Shaping a minibinder against a thioredoxin

The target is thioredoxin from Candidatus Pelagibacterales: MLIDFTDSDFETKVKNEEVSILQFSAAWCAPCKVLKPIMEKLSDEFKDKANFYYADIDEKAINSASAAAVRGVPTVVVYKKGLEVARKVGGLPEQQMRDFLKENL

The starting design is an 88-residue helical minibinder: GSEEEAEARELMNAFYSEVAGPAIRLLLELRKQGKPKKEIRKRIHADVRRAFEELARRVRGLPREEKERLREEAVDELMESMIERYLQ

Modelled complex:
């Protein structure tokens, strides 16, 4: 399950988690809608390895998107203890997204 | 097949990474200038459509009919979302 992300979650959750995966997205973004069910499936597959978040760049994640310099959506960012270790810009098919996550978990 | 799917995905990713943000900024600027909503919609639609066509020109592995289908999908969805969110 993707957790609905708010900017306060970065300080209270993401900074203290071993691995956090944020899907930065927007309501106007068609590829984001395609990616979301893929990320929900992967969040279940990797539930013991990372917490997965959905971060709307126009809503509750404005400051976190700015801090990450997110310029396009979707963007998936991997954080370890609140530090970015990897990102993917644009949507990917399920297997390619799985491979990206495995490389960075 | 899967190469056409990859090219379509790259085109759509480029559209939302390179075109959508600037279009929203222009929309907000025109609204700040007090332009009528119909004029804003017409101007943004034209710019977004043209920008998609420029991106699509770089893609050689997609049939014209498929590029036109993707254009309709991407442009219509972006315009509908922008109108709902920013021109209510």
């Amino acid at each position: 399950m993707l957790i609905d992300f708010t900017d306060s979650d970065f300080e209270t959750k993401v900074k203290n988690e071993e691995v956090s995966i944020l899907q930065f997205s927007a309501a106007w973004c068609a590829p984001c809608k395609v990616l979301k069910p893929i990320m929900e499936k992967l969040s279940d597959e990797f539930k013991d390895k990372a917490n997965f978040y959905y971060a709307d760049i126009d809503e509750k994640a404005i400051n976190s998107a700015s801090a990450a310099a997110v310029r396009g959506v979707p963007t998936v960012v991997v954080y370890k203890k609140g530090l970015e270790v990897a990102r993917k810009v644009g949507g990917l098919p399920e297997q390619q997204m799985r491979d990206f996550l495995k490389e960075n978990l | 097949g899967s190469e056409e799917e990859a090219e379509a995905r790259e085109l759509m990713n480029a559209f939302y990474s390179e075109v959508a943000g600037p279009a929203i900024r222009l929309l907000l600027e025109l609204r700040k200038q007090g332009k009528p909503k119909k004029e804003i919609r017409k101007r943004i639609h034209a710019d977004v459509r043209r920008a998609f066509e420029e991106l699509a020109r770089r893609v050689r592995g997609l049939p014209r009919e498929e590029k036109e289908r993707l254009r309709e999908e991407a442009v219509d969805e972006l315009m509908e979302s922008m109108i709902e969110r920013y021109l209510q």

The site on the target takes in the stretch from A27 to K33, a loop from I57 to E59, another from V70 to V73, and the run from V89 to P93. It offers an aromatic ring at W28, acidic side chains at D58 and E59, and glycines that leave backbone accessible.

Every structure here is a model, and every verdict on binding is a prediction from a modeled interface, with nothing measured. Each round edits the template, the best design so far, and only an improvement replaces it. The first template is the starting design, which has no convincing placement on the target.

Suppose G21M were present. Would the binder become a poorer one? No, a better one is predicted, and it becomes the template. Glycine gives helix 1 no side chain here, whereas methionine lies against the target's W28, I57, R71 and G72. Its flexible, nonpolar chain probably supplies an anchor, and it also suits a helix better.

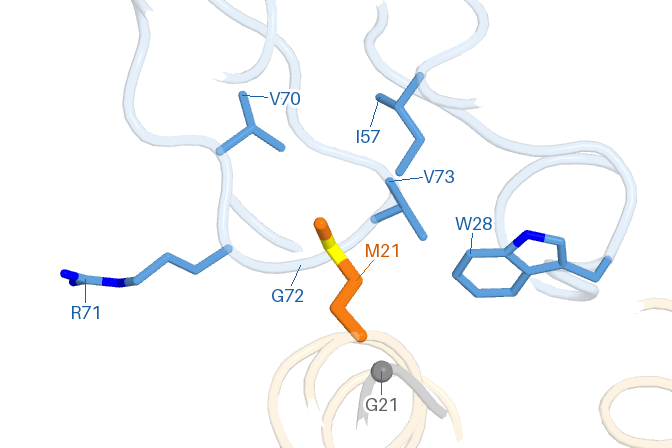
G21M beside the target's W28, I57, R71 and G72, with the old side chain gray, the new one orange and target residues blue. These views use one predicted model apiece and draw its polar contacts as dashes; the discussion ignores those that don't recur across predictions.

Should N13Q with R85N be avoided? Yes, predicted binding drops steeply, and no reliable pose remains. In the template, N13 on helix 1 rests on the target's G90 and hydrogen-bonds to the backbone of G91, while R85 on helix 3 forms salt bridges with the target's D58 and E59. Glutamine may overreach, and asparagine lacks arginine's charge, so either edit could be responsible.

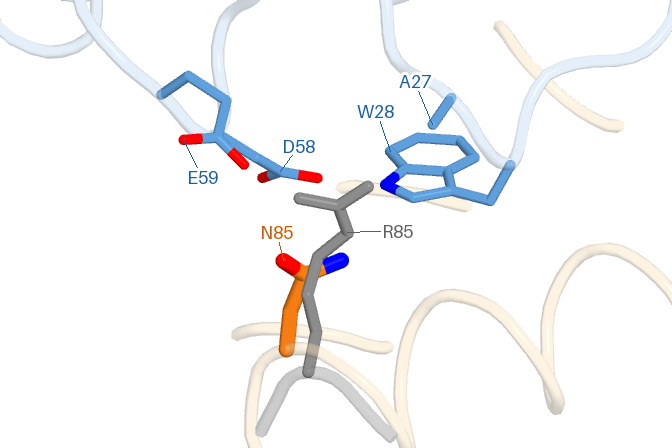
R85N, laid onto the earlier design's pose, near the target's D58 and E59.

Is M12I with S17T harmful or helpful? Very helpful, the models suggest, and both edits enter the template. Position 12 only grazes the target's P31, before and after. Nearby on helix 1, S17 brushed the target's R71, G72, V73 and V89, whereas threonine settles against G72 and V89. Its extra methyl group plausibly fills a small gap, though this round cannot divide the credit.

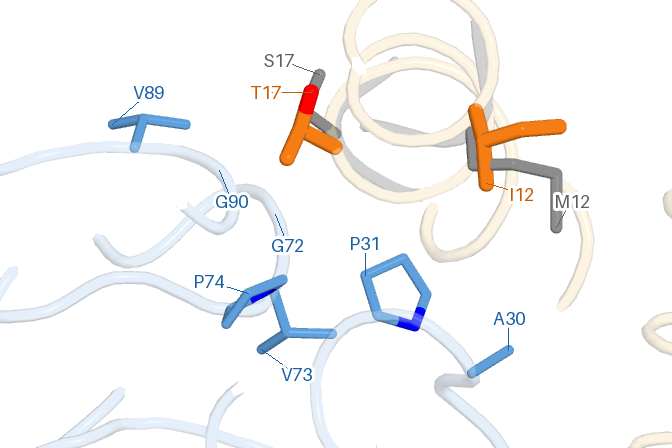
S17T and M12I with the target's P31, G72 and V89.

What if N13D and L78Y were present: would binding be poorer? Yes, far poorer by prediction, with no dependable placement. Aspartate puts a charge where the binder's N13 met the target's G90 and G91. On helix 3, tyrosine brings a ring and a polar hydroxyl where leucine just reached the target's W28. Either change might disturb the fit.

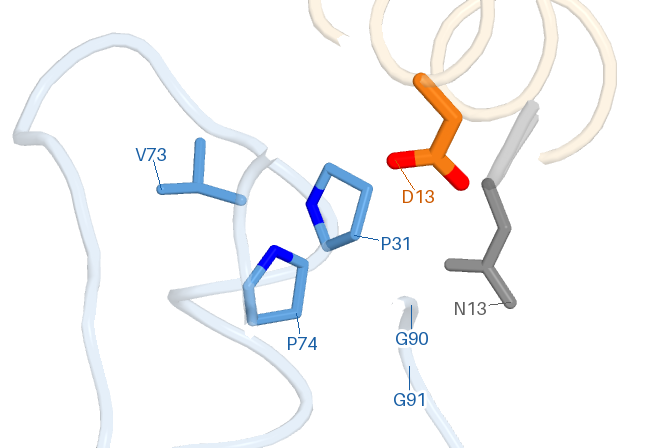
N13D near the target's P31, G90 and G91.

Should we avoid N13D when it comes with E77D? Yes, computed binding falls. D13 keeps both the contact with the target's G90 and the hydrogen bond to G91, while the shorter D77 on helix 3 loses a faint touch on the target's A30. These contacts explain little. Since aspartate can sit at 13, however, L78Y probably contributed to the previous round's larger loss.

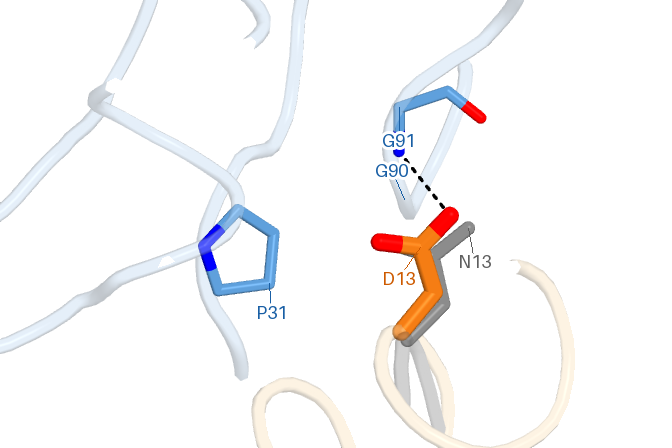
N13D beside the target's G90 and G91.

Does N13E with A20F harm or help? It is predicted to do great harm, leaving the binder without a credible pose. Glutamate adds length and charge at the binder position facing the target's G90 and G91. A20, also on helix 1, sat directly against the target's W28, where a phenylalanine may find no room.

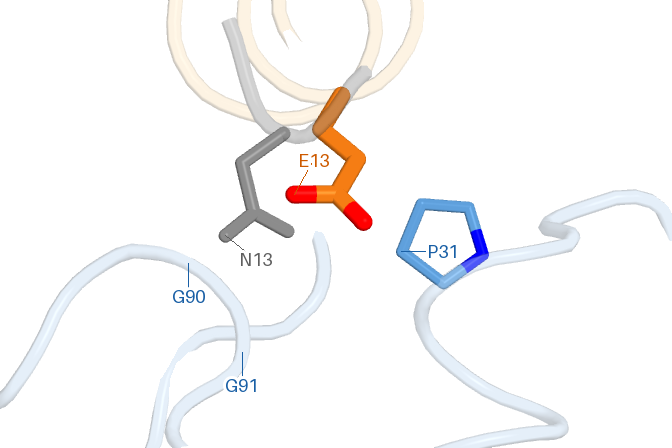
N13E near the target's G90 and G91.

Suppose T17S and P63S were present. Would the binder be poorer? Yes, in the models it would. The binder's loop position 63 makes no lasting target contact either way. Serine at 17 only skims the target's G72 and V89, where threonine sat snugly, and the binder's R85 loses its salt bridge to the target's D58. This supports a role for threonine's methyl, although removing a proline could matter too.

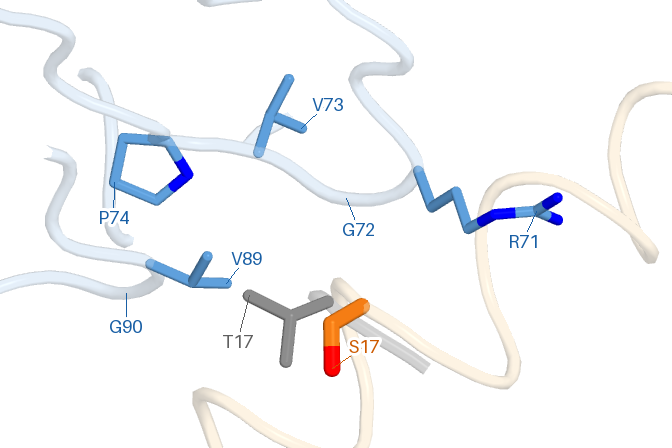
T17S with the target's R71, G72 and V89.

Should Y16F be avoided? Yes, binding is expected to weaken. Both rings lie from helix 1 across the target's W28, C29, A30 and P31. The variant even gains packing between binder I12 and target P31, and a salt bridge between binder E77 and target K33. Tyrosine's hydroxyl seems to matter, but the contacts do not show why.

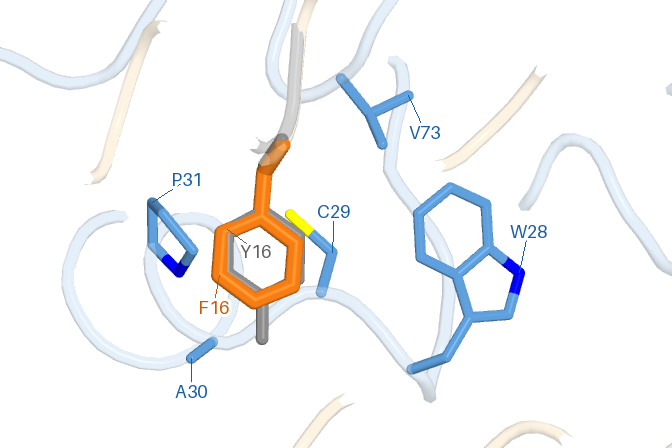
Y16F against the target's W28, C29, A30 and P31.

Is N13S with E77Q harmful or helpful? Very harmful, according to the prediction. The binder's position 77 still just brushes the target's A30. Serine at 13, though, scarcely reaches the target's G90 and G91, and the backbone hydrogen bond is gone. It looks too short for asparagine's job, although the lost charge at 77 may contribute.

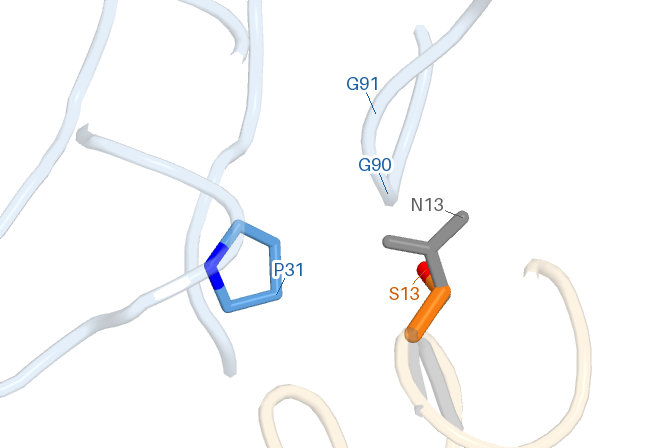
N13S near the target's G90 and G91.

Imagine R9F were present. Would this make a poorer binder? Yes, a poorer one is predicted. Early in helix 1, arginine lay on the target's P93, and phenylalanine moves to G91 and L92. The binder's I12 gains packing on the target's P31, but its T17 loses it on G72. A ring is reasonable company for leucine, yet the exchange apparently does not pay here.

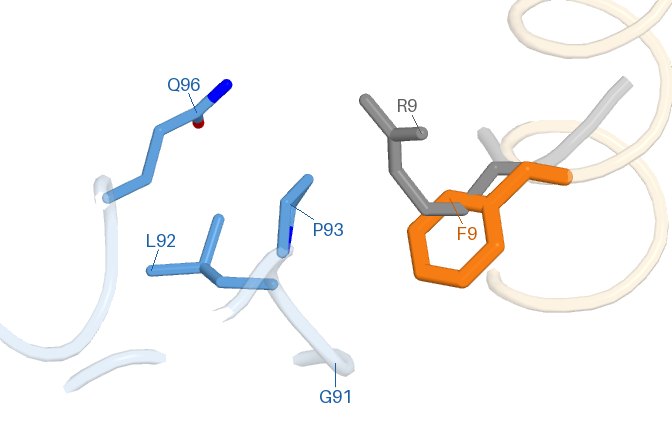
R9F with the target's G91, L92 and P93.

Should N13H with R85N be avoided? Yes, modeled binding falls sharply, and the pose becomes uncertain. Histidine sets a ring where the binder's asparagine fitted against the target's G90 and G91, and N85 gives up the charge that paired with the target's D58 and E59. Both rounds containing R85N fare badly, but both also change N13.

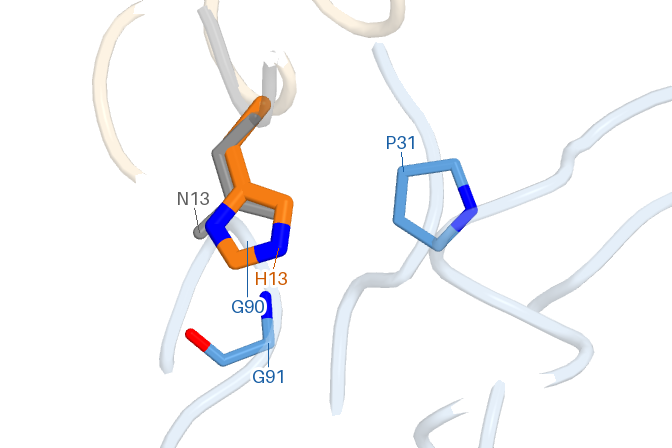
N13H near the target's G90 and G91.

Is E77N with Y86H a harm or a help? A harm, the models suggest. Position 77 keeps its light touch on the target's A30. Y86, on helix 3, leaned on the target's W28 and hydrogen-bonded to W28 and D58, while the shorter histidine merely grazes D58. Binder residues I12, L78 and R85 gain packing, apparently too little to compensate.

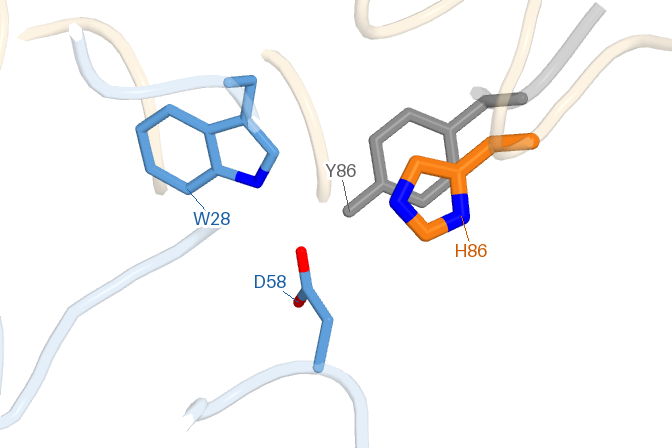
Y86H with the target's W28 and D58.

Suppose L78F and M82L were present. Would binding be poorer? No, it is predicted to improve, and both helix 3 edits join the template. Phenylalanine presses on the target's W28, which leucine hardly reached, while position 82 has no steady contact before or after. Aromatic packing is a plausible cause, though L82 may help indirectly. The contrast with the L78Y variant hints that a hydroxyl is unwelcome here, but the accompanying edits differ.

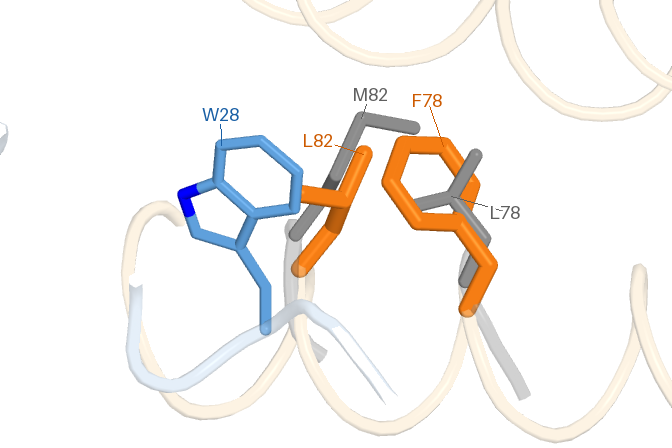
L78F and M82L beside the target's W28.

Should I83L with R85L be avoided? Yes, predicted binding drops heavily, and no trustworthy pose is found. The binder's I83 had no regular contact with the target, whereas R85 paired with its D58 and E59. Leucine cannot form those salt bridges, which makes R85L the likelier cause, though I83L could alter the binder's own packing.

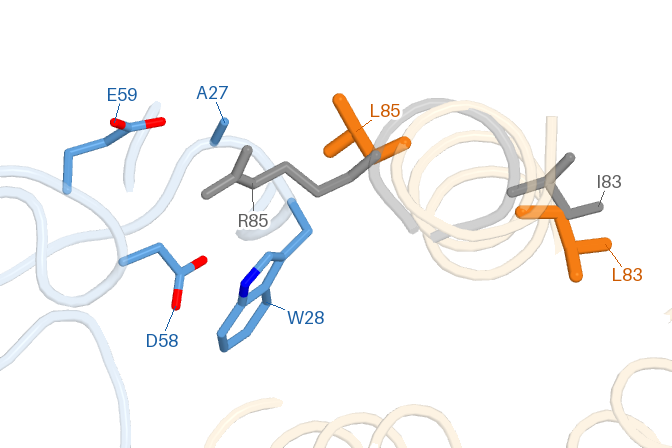
R85L and I83L, laid onto the earlier design's pose, near the target's D58 and E59.

Is F78V with S81I harmful or helpful? Severely harmful in the models, which no longer settle on a placement. Both helix 3 residues rested on the target's W28. Valine takes away a broad ring, and isoleucine adds branched bulk where a small serine fitted, so the pair may open a gap in one place and crowd another.

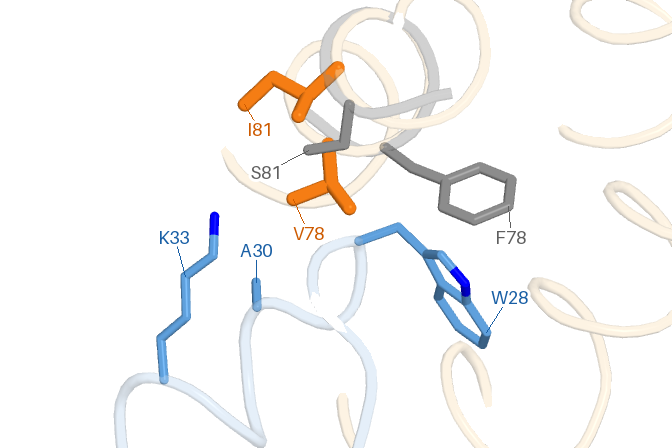
S81I and F78V, laid onto the earlier design's pose, near the target's W28, A30 and K33.

What if Y16F were made on the present template: would the binder be poorer? Yes, the prediction is again poorer. The ring still covers the target's W28 through P31, and its backbone now hydrogen-bonds to that of the target's V73. Tyrosine is thus preferred on two templates, for reasons the contacts leave open.

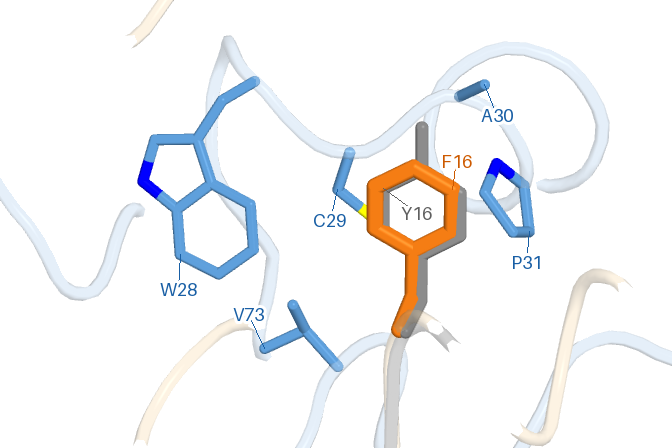
Y16F with the target's W28, P31 and V73.

Should A20S with M21L be avoided? Yes, computed binding plunges, and the pose is no longer reliable. Serine puts a polar group where the binder's alanine met the target's W28. Leucine is nonpolar like methionine, but shorter and branched, and may be unable to stretch among the target's W28, I57, R71 and G72. Neither edit is tested alone.

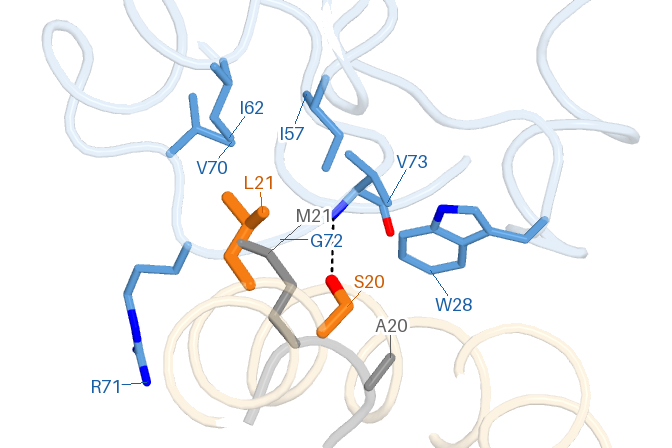
M21L and A20S with the target's W28, I57, R71 and G72.

Is R9F harmful or helpful on this template? Harmful, the models indicate. As before, the binder's position 9 trades the target's P93 for G91 and L92. That nonpolar contact, by itself, does not seem to make up for losing arginine.

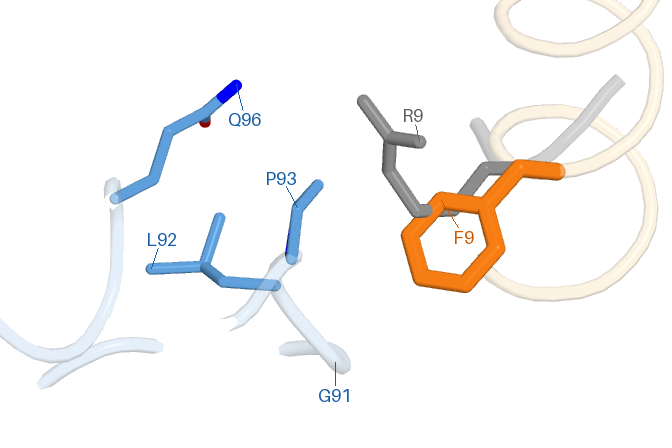
R9F beside the target's G91, L92 and P93.

Suppose R9F came with I24V. Would the binder be poorer? No, a better one is predicted, and both edits are kept. F9 again meets the target's G91 and L92, and binder T17 loses its packing on target G72. Valine at 24 on helix 1 touches the target's W28, as isoleucine did. Since R9F alone loses on the same template, I24V makes the difference. The smaller side chain may let the helix seat better, but the contacts do not show this, and I24V is never tried alone.

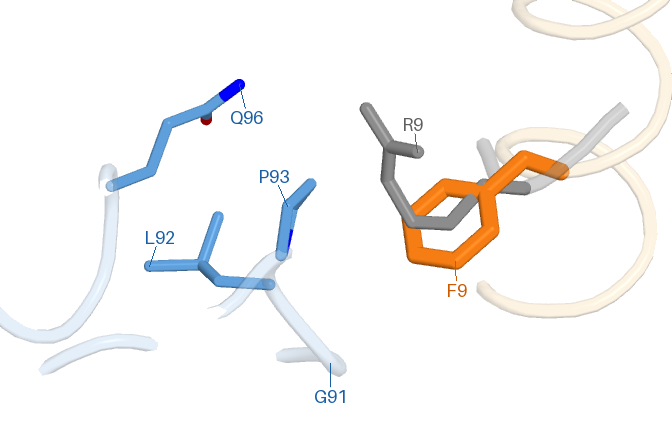
R9F with the target's G91, L92 and P93.

The best design overall carries R9F, M12I, S17T, G21M, I24V, L78F and M82L. It has a confident modeled interface and is predicted to bind far better than the start.

Its sequence is: GSEEEAEAFELINAFYTEVAMPAVRLLLELRKQGKPKKEIRKRIHADVRRAFEELARRVRGLPREEKERLREEAVDEFMESLIERYLQ

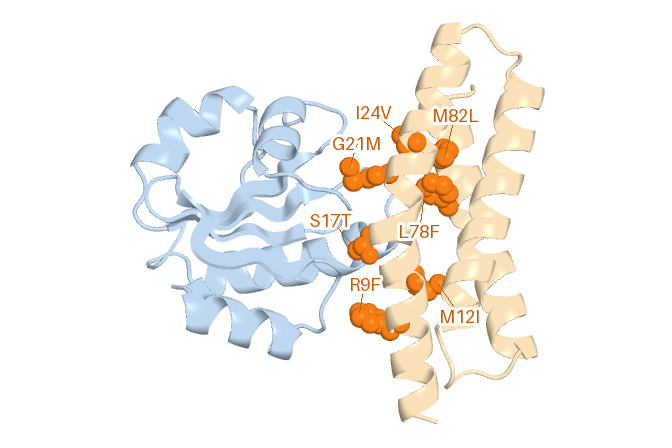
The final complex, with the target pale blue, the binder pale orange and side chains that differ from the start as orange spheres.

So what does this target want? The predictions favor enclosing its W28 from two helices, with the binder's Y16, A20, M21 and V24 on one and F78, S81, L82 and Y86 on the other. That suggests a flexible nonpolar chain at 21, small residues at 20 and 81, phenylalanine at 78, and tyrosine at 16 and 86. Threonine at 17 suits the target's V89, while phenylalanine at 9 is favored only alongside valine at 24.

Around this core, the models prefer asparagine at binder position 13 for the backbone of the target's G91, and arginine at 85 and tyrosine at 86 for its acidic D58 and E59 loop. They disfavor variants that replace N13, remove the charge at 85, drop the hydroxyl at 16, or add bulk at 20 or 81. Apart from Y16F, those warnings come from paired edits, so the blame on any single position remains an inference.